# Mutating a minibinder against a pyrrolo-quinoline quinone repeat protein

The target was a pyrrolo-quinoline quinone repeat domain-containing protein from Paracoccaceae, possibly a single domain of it. The site lay near the start of the chain, across short strands and their adjoining loops.

Target sequence: MSGDPVIVGDTVYVGNFSGRVAALDIANGDRIWTATEGTTGPVWAAGNSLFMVNDLNELLRLDAGDGTVLWRVSLPQFVEGRTRRQKTLFAHYGPILAGGRLIVASSDGVLRQFNPETGALIGQVALPGGAASAPVVAGQTLYVVNKRGQLLAFR

The starting binder had 91 residues and met the site mainly through its second and third helices.

Starting design: GYSPAVRRLVEDLKAAMARAARSIDPDDRSAIRDLASLQLFAYDLEDGEVDLEGARRQRDFAARRAKNPKFREVRRAVADVYREMKREANQ

Computed backbone of the complex, before any changes:
Amino acid sequence: MSGDPVIVGDTVYVGNFSGRVAALDIANGDRIWTATEGTTGPVWAAGNSLFMVNDLNELLRLDAGDGTVLWRVSLPQFVEGRTRRQKTLFAHYGPILAGGRLIVASSDGVLRQFNPETGALIGQVALPGGAASAPVVAGQTLYVVNKRGQLLAFR
Amino acid sequence: GYSPAVRRLVEDLKAAMARAARSIDPDDRSAIRDLASLQLFAYDLEDGEVDLEGARRQRDFAARRAKNPKFREVRRAVADVYREMKREANQ
Repeated sequence: MSGDPVIVGDTVYVGNFSGRVAALDIANGDRIWTATEGTTGPVWAAGNSLFMVNDLNELLRLDAGDGTVLWRVSLPQFVEGRTRRQKTLFAHYGPILAGGRLIVASSDGVLRQFNPETGALIGQVALPGGAASAPVVAGQTLYVVNKRGQLLAFR
Repeated sequence: GYSPAVRRLVEDLKAAMARAARSIDPDDRSAIRDLASLQLFAYDLEDGEVDLEGARRQRDFAARRAKNPKFREVRRAVADVYREMKREANQ
């Protein structure tokens, strides 16, 4: 179980070890739904939506009410190195919703911003060194730890 | 599908889950999160969606993270399901 369950009102959203997400009634544990998609990582709940990055490096939006996929967008998978046998898999951290935008911090050295309604890429900023942590917001500043152990701040 | 032995252990797990659910404090958010993870495992077993690796991971989760004393019976039941699935896989 790599991501913590998320409690919203009377519902808890929980992932299984196969990467599917389910919604359970918090009071009695009854299953509300189990999605065909999901993640082994963290889930971000906002409004009637669940946002996540799955193990295939796709950013997903699920309907929180029934678990259906509302949209999916592909994130970069990897880049081959100088030899044809070298591949570096990108890691994508998050997402979080901040300032009305979905934010994904990625090991490829890019902080990406997406429209939460459509999944469209609406901005990107260089993330020197590549992300090694999920983005977090404190005050009006977004923070990411990069692969060099540096704390980067974005306003 | 699962063997009759595994199916019996799944029923034992469901009964243990029901008892644990009645005993936890509804204001204890950590216990609720752990219970939810354990409950999803029982549902996934009923759906036939759990392989040996999934059962191993859930045994590890229960043993290392869901340490609330009220889950002791559930932890044992999860371990029993995993142990039997492993025994059958080695036959």

All structures and binding effects here were computed, not measured, so read each as a prediction. Every design was built on and compared with the best so far, called the reference.

## E49Q

Glu49, in a binder loop, formed a salt bridge with the target's Arg20. Replacing it with glutamine left the ranking about the same, and the starting design remained the reference. Gln49 only grazed Arg20, suggesting that this salt bridge contributed little.

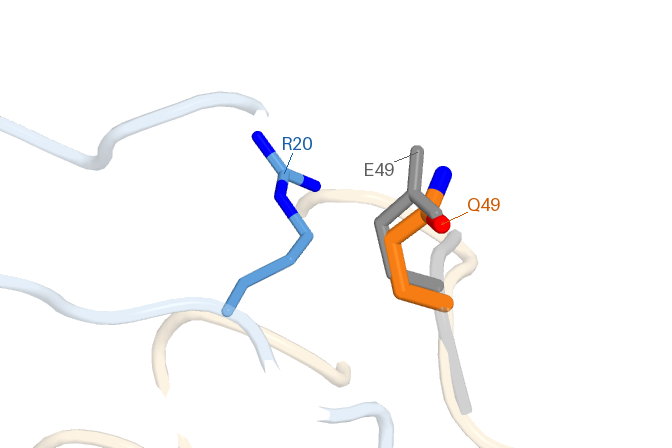
E49Q beside the target's Arg20, with the old side chain in gray, the new one in orange and target residues in blue. The close-ups each come from a single predicted structure, whose polar contacts are dashed; some don't hold up in repeat predictions, and the text doesn't count them.

## R29Y + L40Q + E49F

On binder helix 2, Arg29 rested against the target's Ile7, and Leu40 against Val14, Gly15, Asn16 and Ala22. They became tyrosine and glutamine, while Glu49, the partner of target Arg20, became phenylalanine. The design ranked far worse and was dropped. It could not be placed reliably on the target, and no single mutation could be blamed.

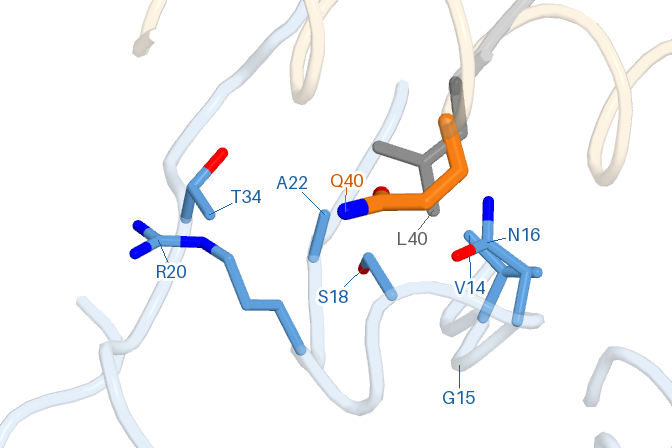
L40Q among target residues including Val14, Gly15, Asn16 and Ala22.

## D44E

Asp44, on binder helix 2, touched and hydrogen-bonded to the target's Asn16. With glutamate there, predicted binding was essentially unchanged, and the reference stayed. Glu44 kept both interactions, so the position apparently tolerated a longer acidic side chain.

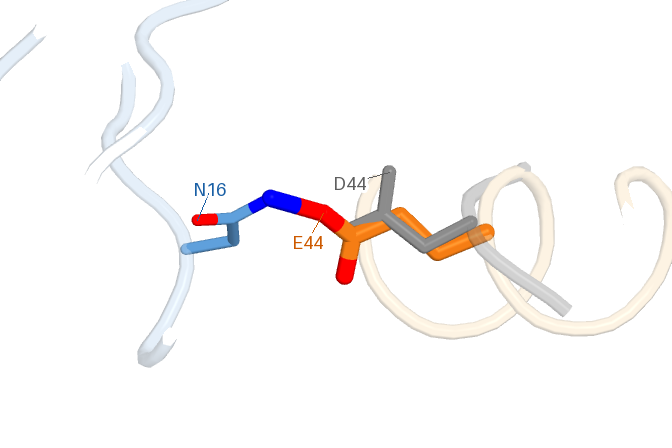
D44E next to the target's Asn16.

## D47W

Further along helix 2, the binder's Asp47 formed a salt bridge with target Arg31. The tryptophan version came out far behind in the prediction and was discarded. No dependable binding pose emerged. Lost charge, added bulk or both could have been responsible.

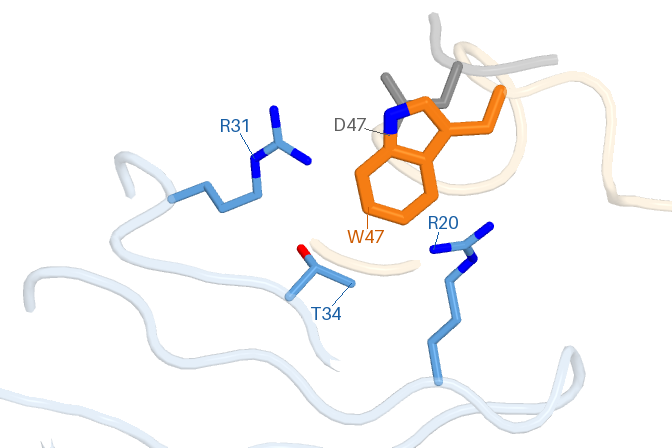
D47W with the target's Arg20, Arg31 and Thr34.

## L40Y

Here binder Leu40 alone changed, putting tyrosine over the target's Val14, Gly15, Asn16 and Ala22. Predicted binding was much weaker, so leucine stayed. The model gave no trustworthy complex. Small residues such as glycine and alanine leave a shallow hollow on a strand surface, and tyrosine was plausibly too long for this one.

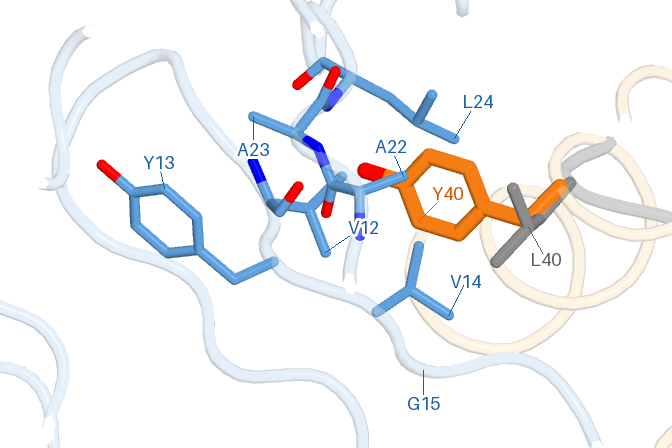
L40Y overlaid on the reference pose, near target residues including Val14, Gly15 and Ala22.

## D47Q

Binder Asp47, the partner of target Arg31, was changed to the polar but neutral glutamine. This design ranked far lower and was not kept. Its position on the target was uncertain. Since a modest side chain fared as poorly as tryptophan, loss of the negative charge became the likelier explanation for both.

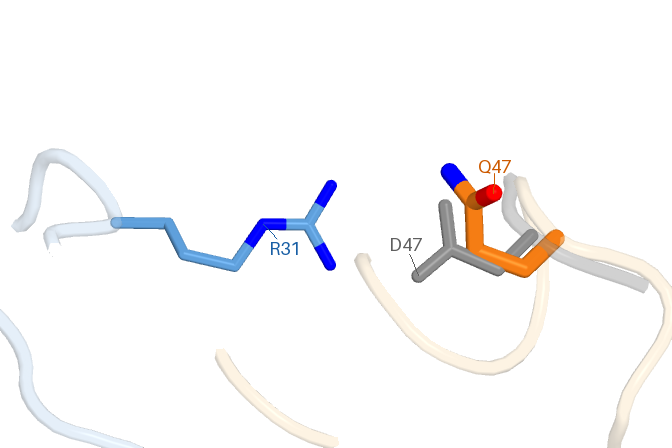
D47Q overlaid on the reference pose, beside the target's Arg31.

## Y43T

Tyr43, on binder helix 2, lay against the target's Leu24, Asp30 and Arg31 and hydrogen-bonded to the backbone of Gly29 and Arg31. With threonine in its place, the binder was predicted to bind far more weakly, and the reference stood. No convincing pose was found. Threonine has a hydroxyl too, but probably lacked the reach and broad ring needed for those contacts.

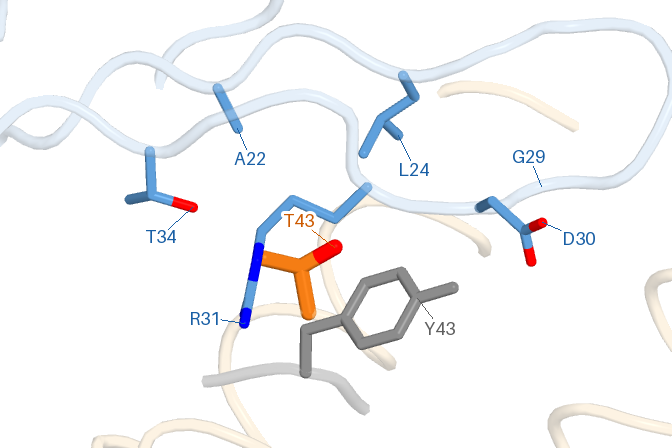
Y43T with target residues including Leu24, Gly29, Asp30 and Arg31.

## L40H + E49K + R65G

Binder Leu40, over target Val14 through Asn16 and Ala22, became histidine. Glu49, paired with target Arg20, became lysine, and Arg65 on helix 3, which brushed target Met1, became glycine. The combination ranked far worse and was set aside. The binder had no reliable placement. Lysine may have repelled Arg20, and glycine can destabilize a helix, but this design could not separate the three effects.

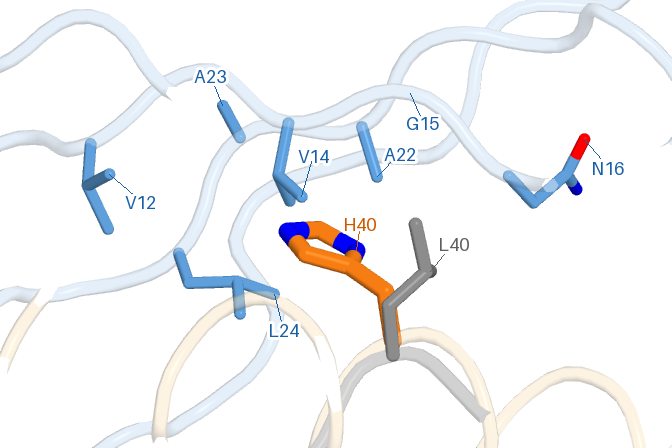
L40H overlaid on the reference pose, among target residues including Val14, Gly15, Asn16 and Ala22.

## F61W

Phe61, on binder helix 3, leaned on the target's Met1. Tryptophan came out ahead in the prediction, and this design became the reference.

Trp61 lay against target Phe17 instead. Elsewhere, binder Tyr43 stopped packing against Asp30, and Asp44 against Asn16. The larger ring probably found a better partner in an aromatic loop residue than phenylalanine had at the chain's tip.

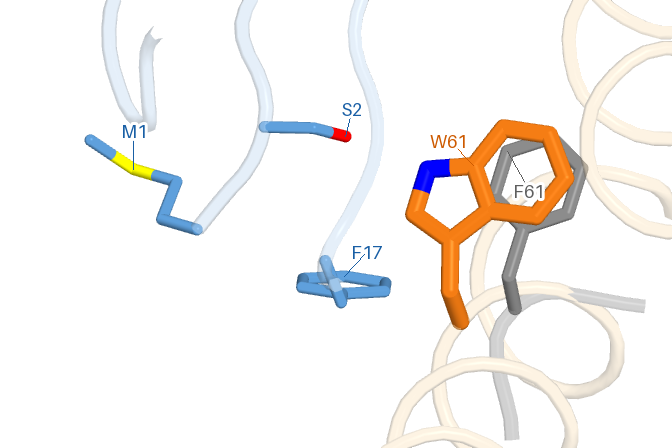
F61W with the target's Met1, Ser2 and Phe17.

## L40H

In the binder now carrying Trp61, histidine alone replaced Leu40 over the target's Val14, Gly15, Asn16 and Ala22. Predicted binding was stronger, and the mutation was carried forward.

His40 preserved those contacts and added a hydrogen bond to the backbone of target Arg20, although binder Ile32 lost touch with Ile7. Its ring, smaller than tyrosine's, seemed to fit the hollow while offering a polar nitrogen. The earlier triple mutant containing His40 had therefore probably suffered from its other mutations, though it also lacked Trp61.

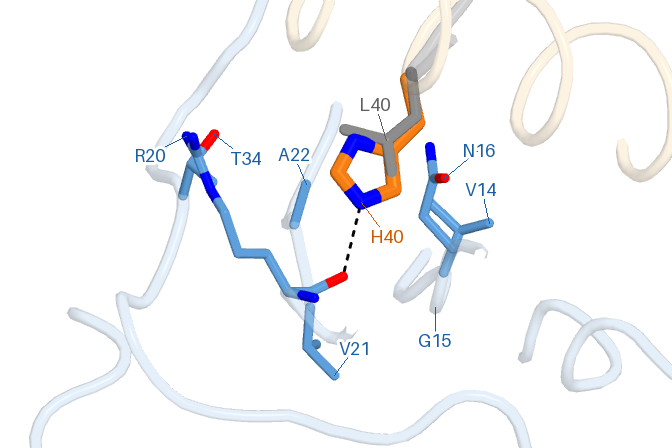
L40H with target residues including Val14, Gly15, Asn16, Arg20 and Ala22.

## Q58D

Gln58, on binder helix 3, rested against the target's Phe17. Aspartate there ranked far lower and was rejected. The modelled complex was too uncertain to show new contacts. A short, charged side chain was probably a poor neighbour for the aromatic ring, and aspartate also tends to weaken helices.

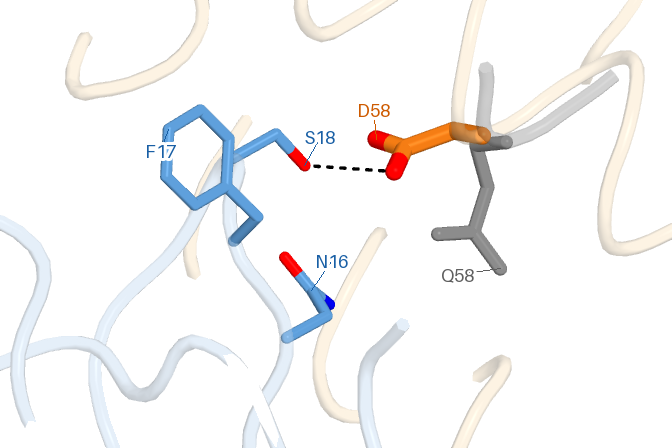
Q58D near the target's Asn16, Phe17 and Ser18.

## G54L

Gly54, also on binder helix 3, made only glancing contact with target Phe17. The leucine version was predicted to bind more weakly, so glycine was retained. Leu54 did settle against Phe17 and Ser18, so the contacts alone did not explain the result. Its bulk may have crowded the loop.

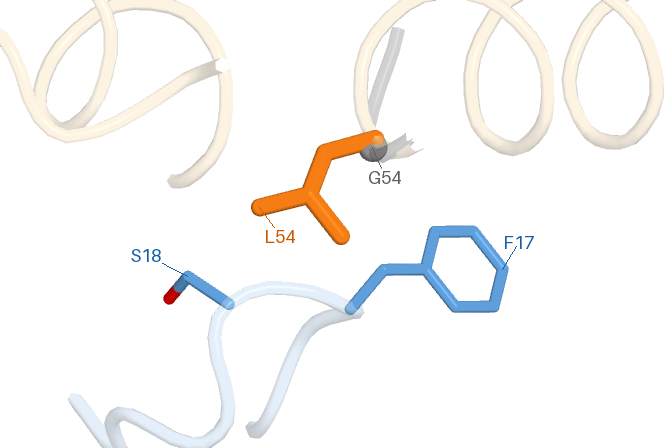
G54L beside the target's Phe17 and Ser18.

## R57N

Binder Arg57, on the same helix, lay against target Phe17. Changing it to asparagine put the design far behind in the prediction, and the reference held.

Asn57 kept no consistent contact with the target. Binder Glu49 also lost its salt bridge to Arg20, while Asp44 gained contact with Ser18. Arginine's long chain and flat, charged tip suit an aromatic face, and asparagine was probably too short to substitute.

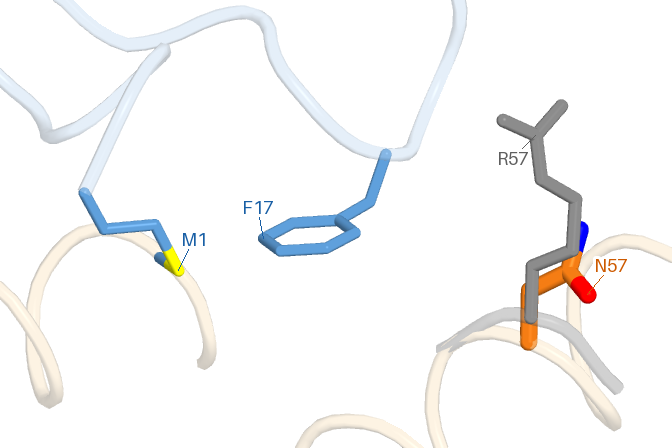
R57N with the target's Met1 and Phe17.

## R33K

Arg33, on binder helix 2, touched the target's Pro5 and Ile7 and hydrogen-bonded to the backbone of Pro5. With lysine, the design ranked higher and became the reference.

Lys33 kept both packing contacts but lost the hydrogen bond, which was evidently dispensable. The contacts offered no clear reason for the gain, though the slimmer side chain may have fitted more easily.

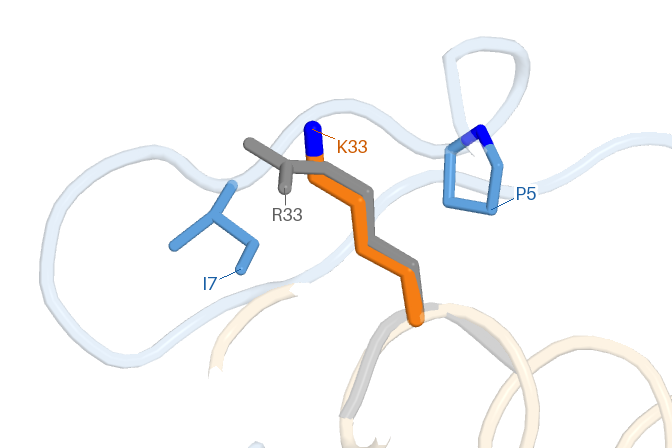
R33K against the target's Pro5 and Ile7.

## S37Y + Q39R + V50I

On binder helix 2, Ser37 skimmed the target's Pro5 and Val14, and Gln39 touched Leu24. They became tyrosine and arginine, while Val50, a loop residue with no regular target contact, became isoleucine. The design was predicted to bind more tightly, and all three mutations were kept.

Tyr37 covered Pro5 and Val14 and hydrogen-bonded to Ser2 and the backbone of Gly3. Arg39 lay against Gly29, while Ile50 still made no lasting contact. Elsewhere, binder Ile32 regained Ile7, Ala36 reached Val14, and Asp44 touched Arg20 while losing a hydrogen bond to Ser18. Tyrosine plausibly filled an underused space, but none of the three was tested alone, so the credit belonged to the set.

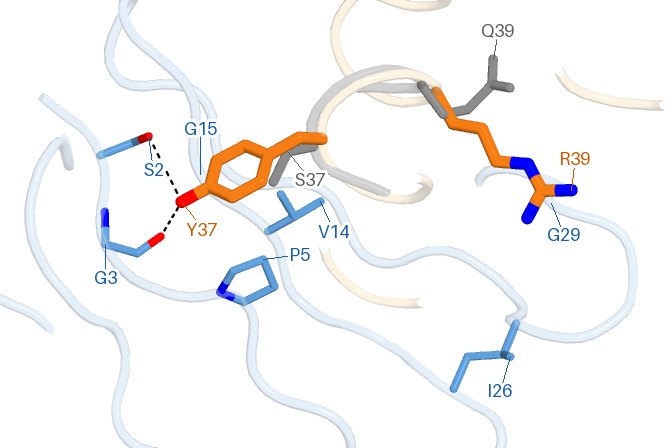
S37Y and Q39R with target residues including Ser2, Gly3, Pro5, Val14 and Gly29.

## The best design

The best design carried R33K + S37Y + Q39R + L40H + V50I + F61W. It ranked far better than the start, with a confidently predicted interface.

Final design: GYSPAVRRLVEDLKAAMARAARSIDPDDRSAIKDLAYLRHFAYDLEDGEIDLEGARRQRDWAARRAKNPKFREVRRAVADVYREMKREANQ

In this model, binder Lys33 also formed a salt bridge with target Asp4, and His40 hydrogen-bonded to Asn16. Binder Asp44, Asp47 and Glu49 all paired with target Arg20, and Asp47 still engaged Arg31.

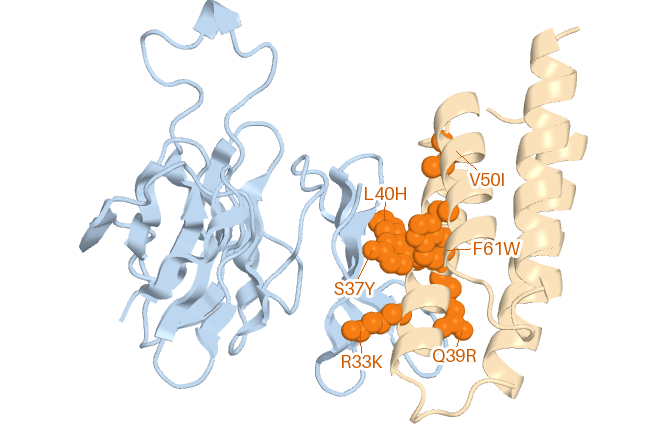
The final complex, with the target in pale blue, the binder in pale orange and side chains that differ from the start as orange spheres.

## What this target wants from a binder

The predictions favored a helix laid across the target's strands, with tyrosine at binder position 43 reaching Leu24 and the backbone of Gly29 and Arg31, and aspartate at 47 facing Arg31. At 40, over Val14, Gly15 and Ala22, they favored a medium-sized side chain, with hydrogen-bonding histidine ahead of leucine. Lysine at 33 suited the target's Pro5 and Ile7. Tyrosine at 37 fitted over Pro5 and Val14, though its support came only from a combined change.

Around the target's Phe17, the predictions favored tryptophan at binder position 61, the long side chains of Arg57 and Gln58, and glycine over leucine at 54. Position 44 accepted either acid, and 49 tolerated glutamine.

The changes to avoid, according to the models, were removing the charge at 47, shortening the side chains at 43 or 57, placing aspartate at 58, and adding tyrosine's bulk at 40 or leucine's at 54.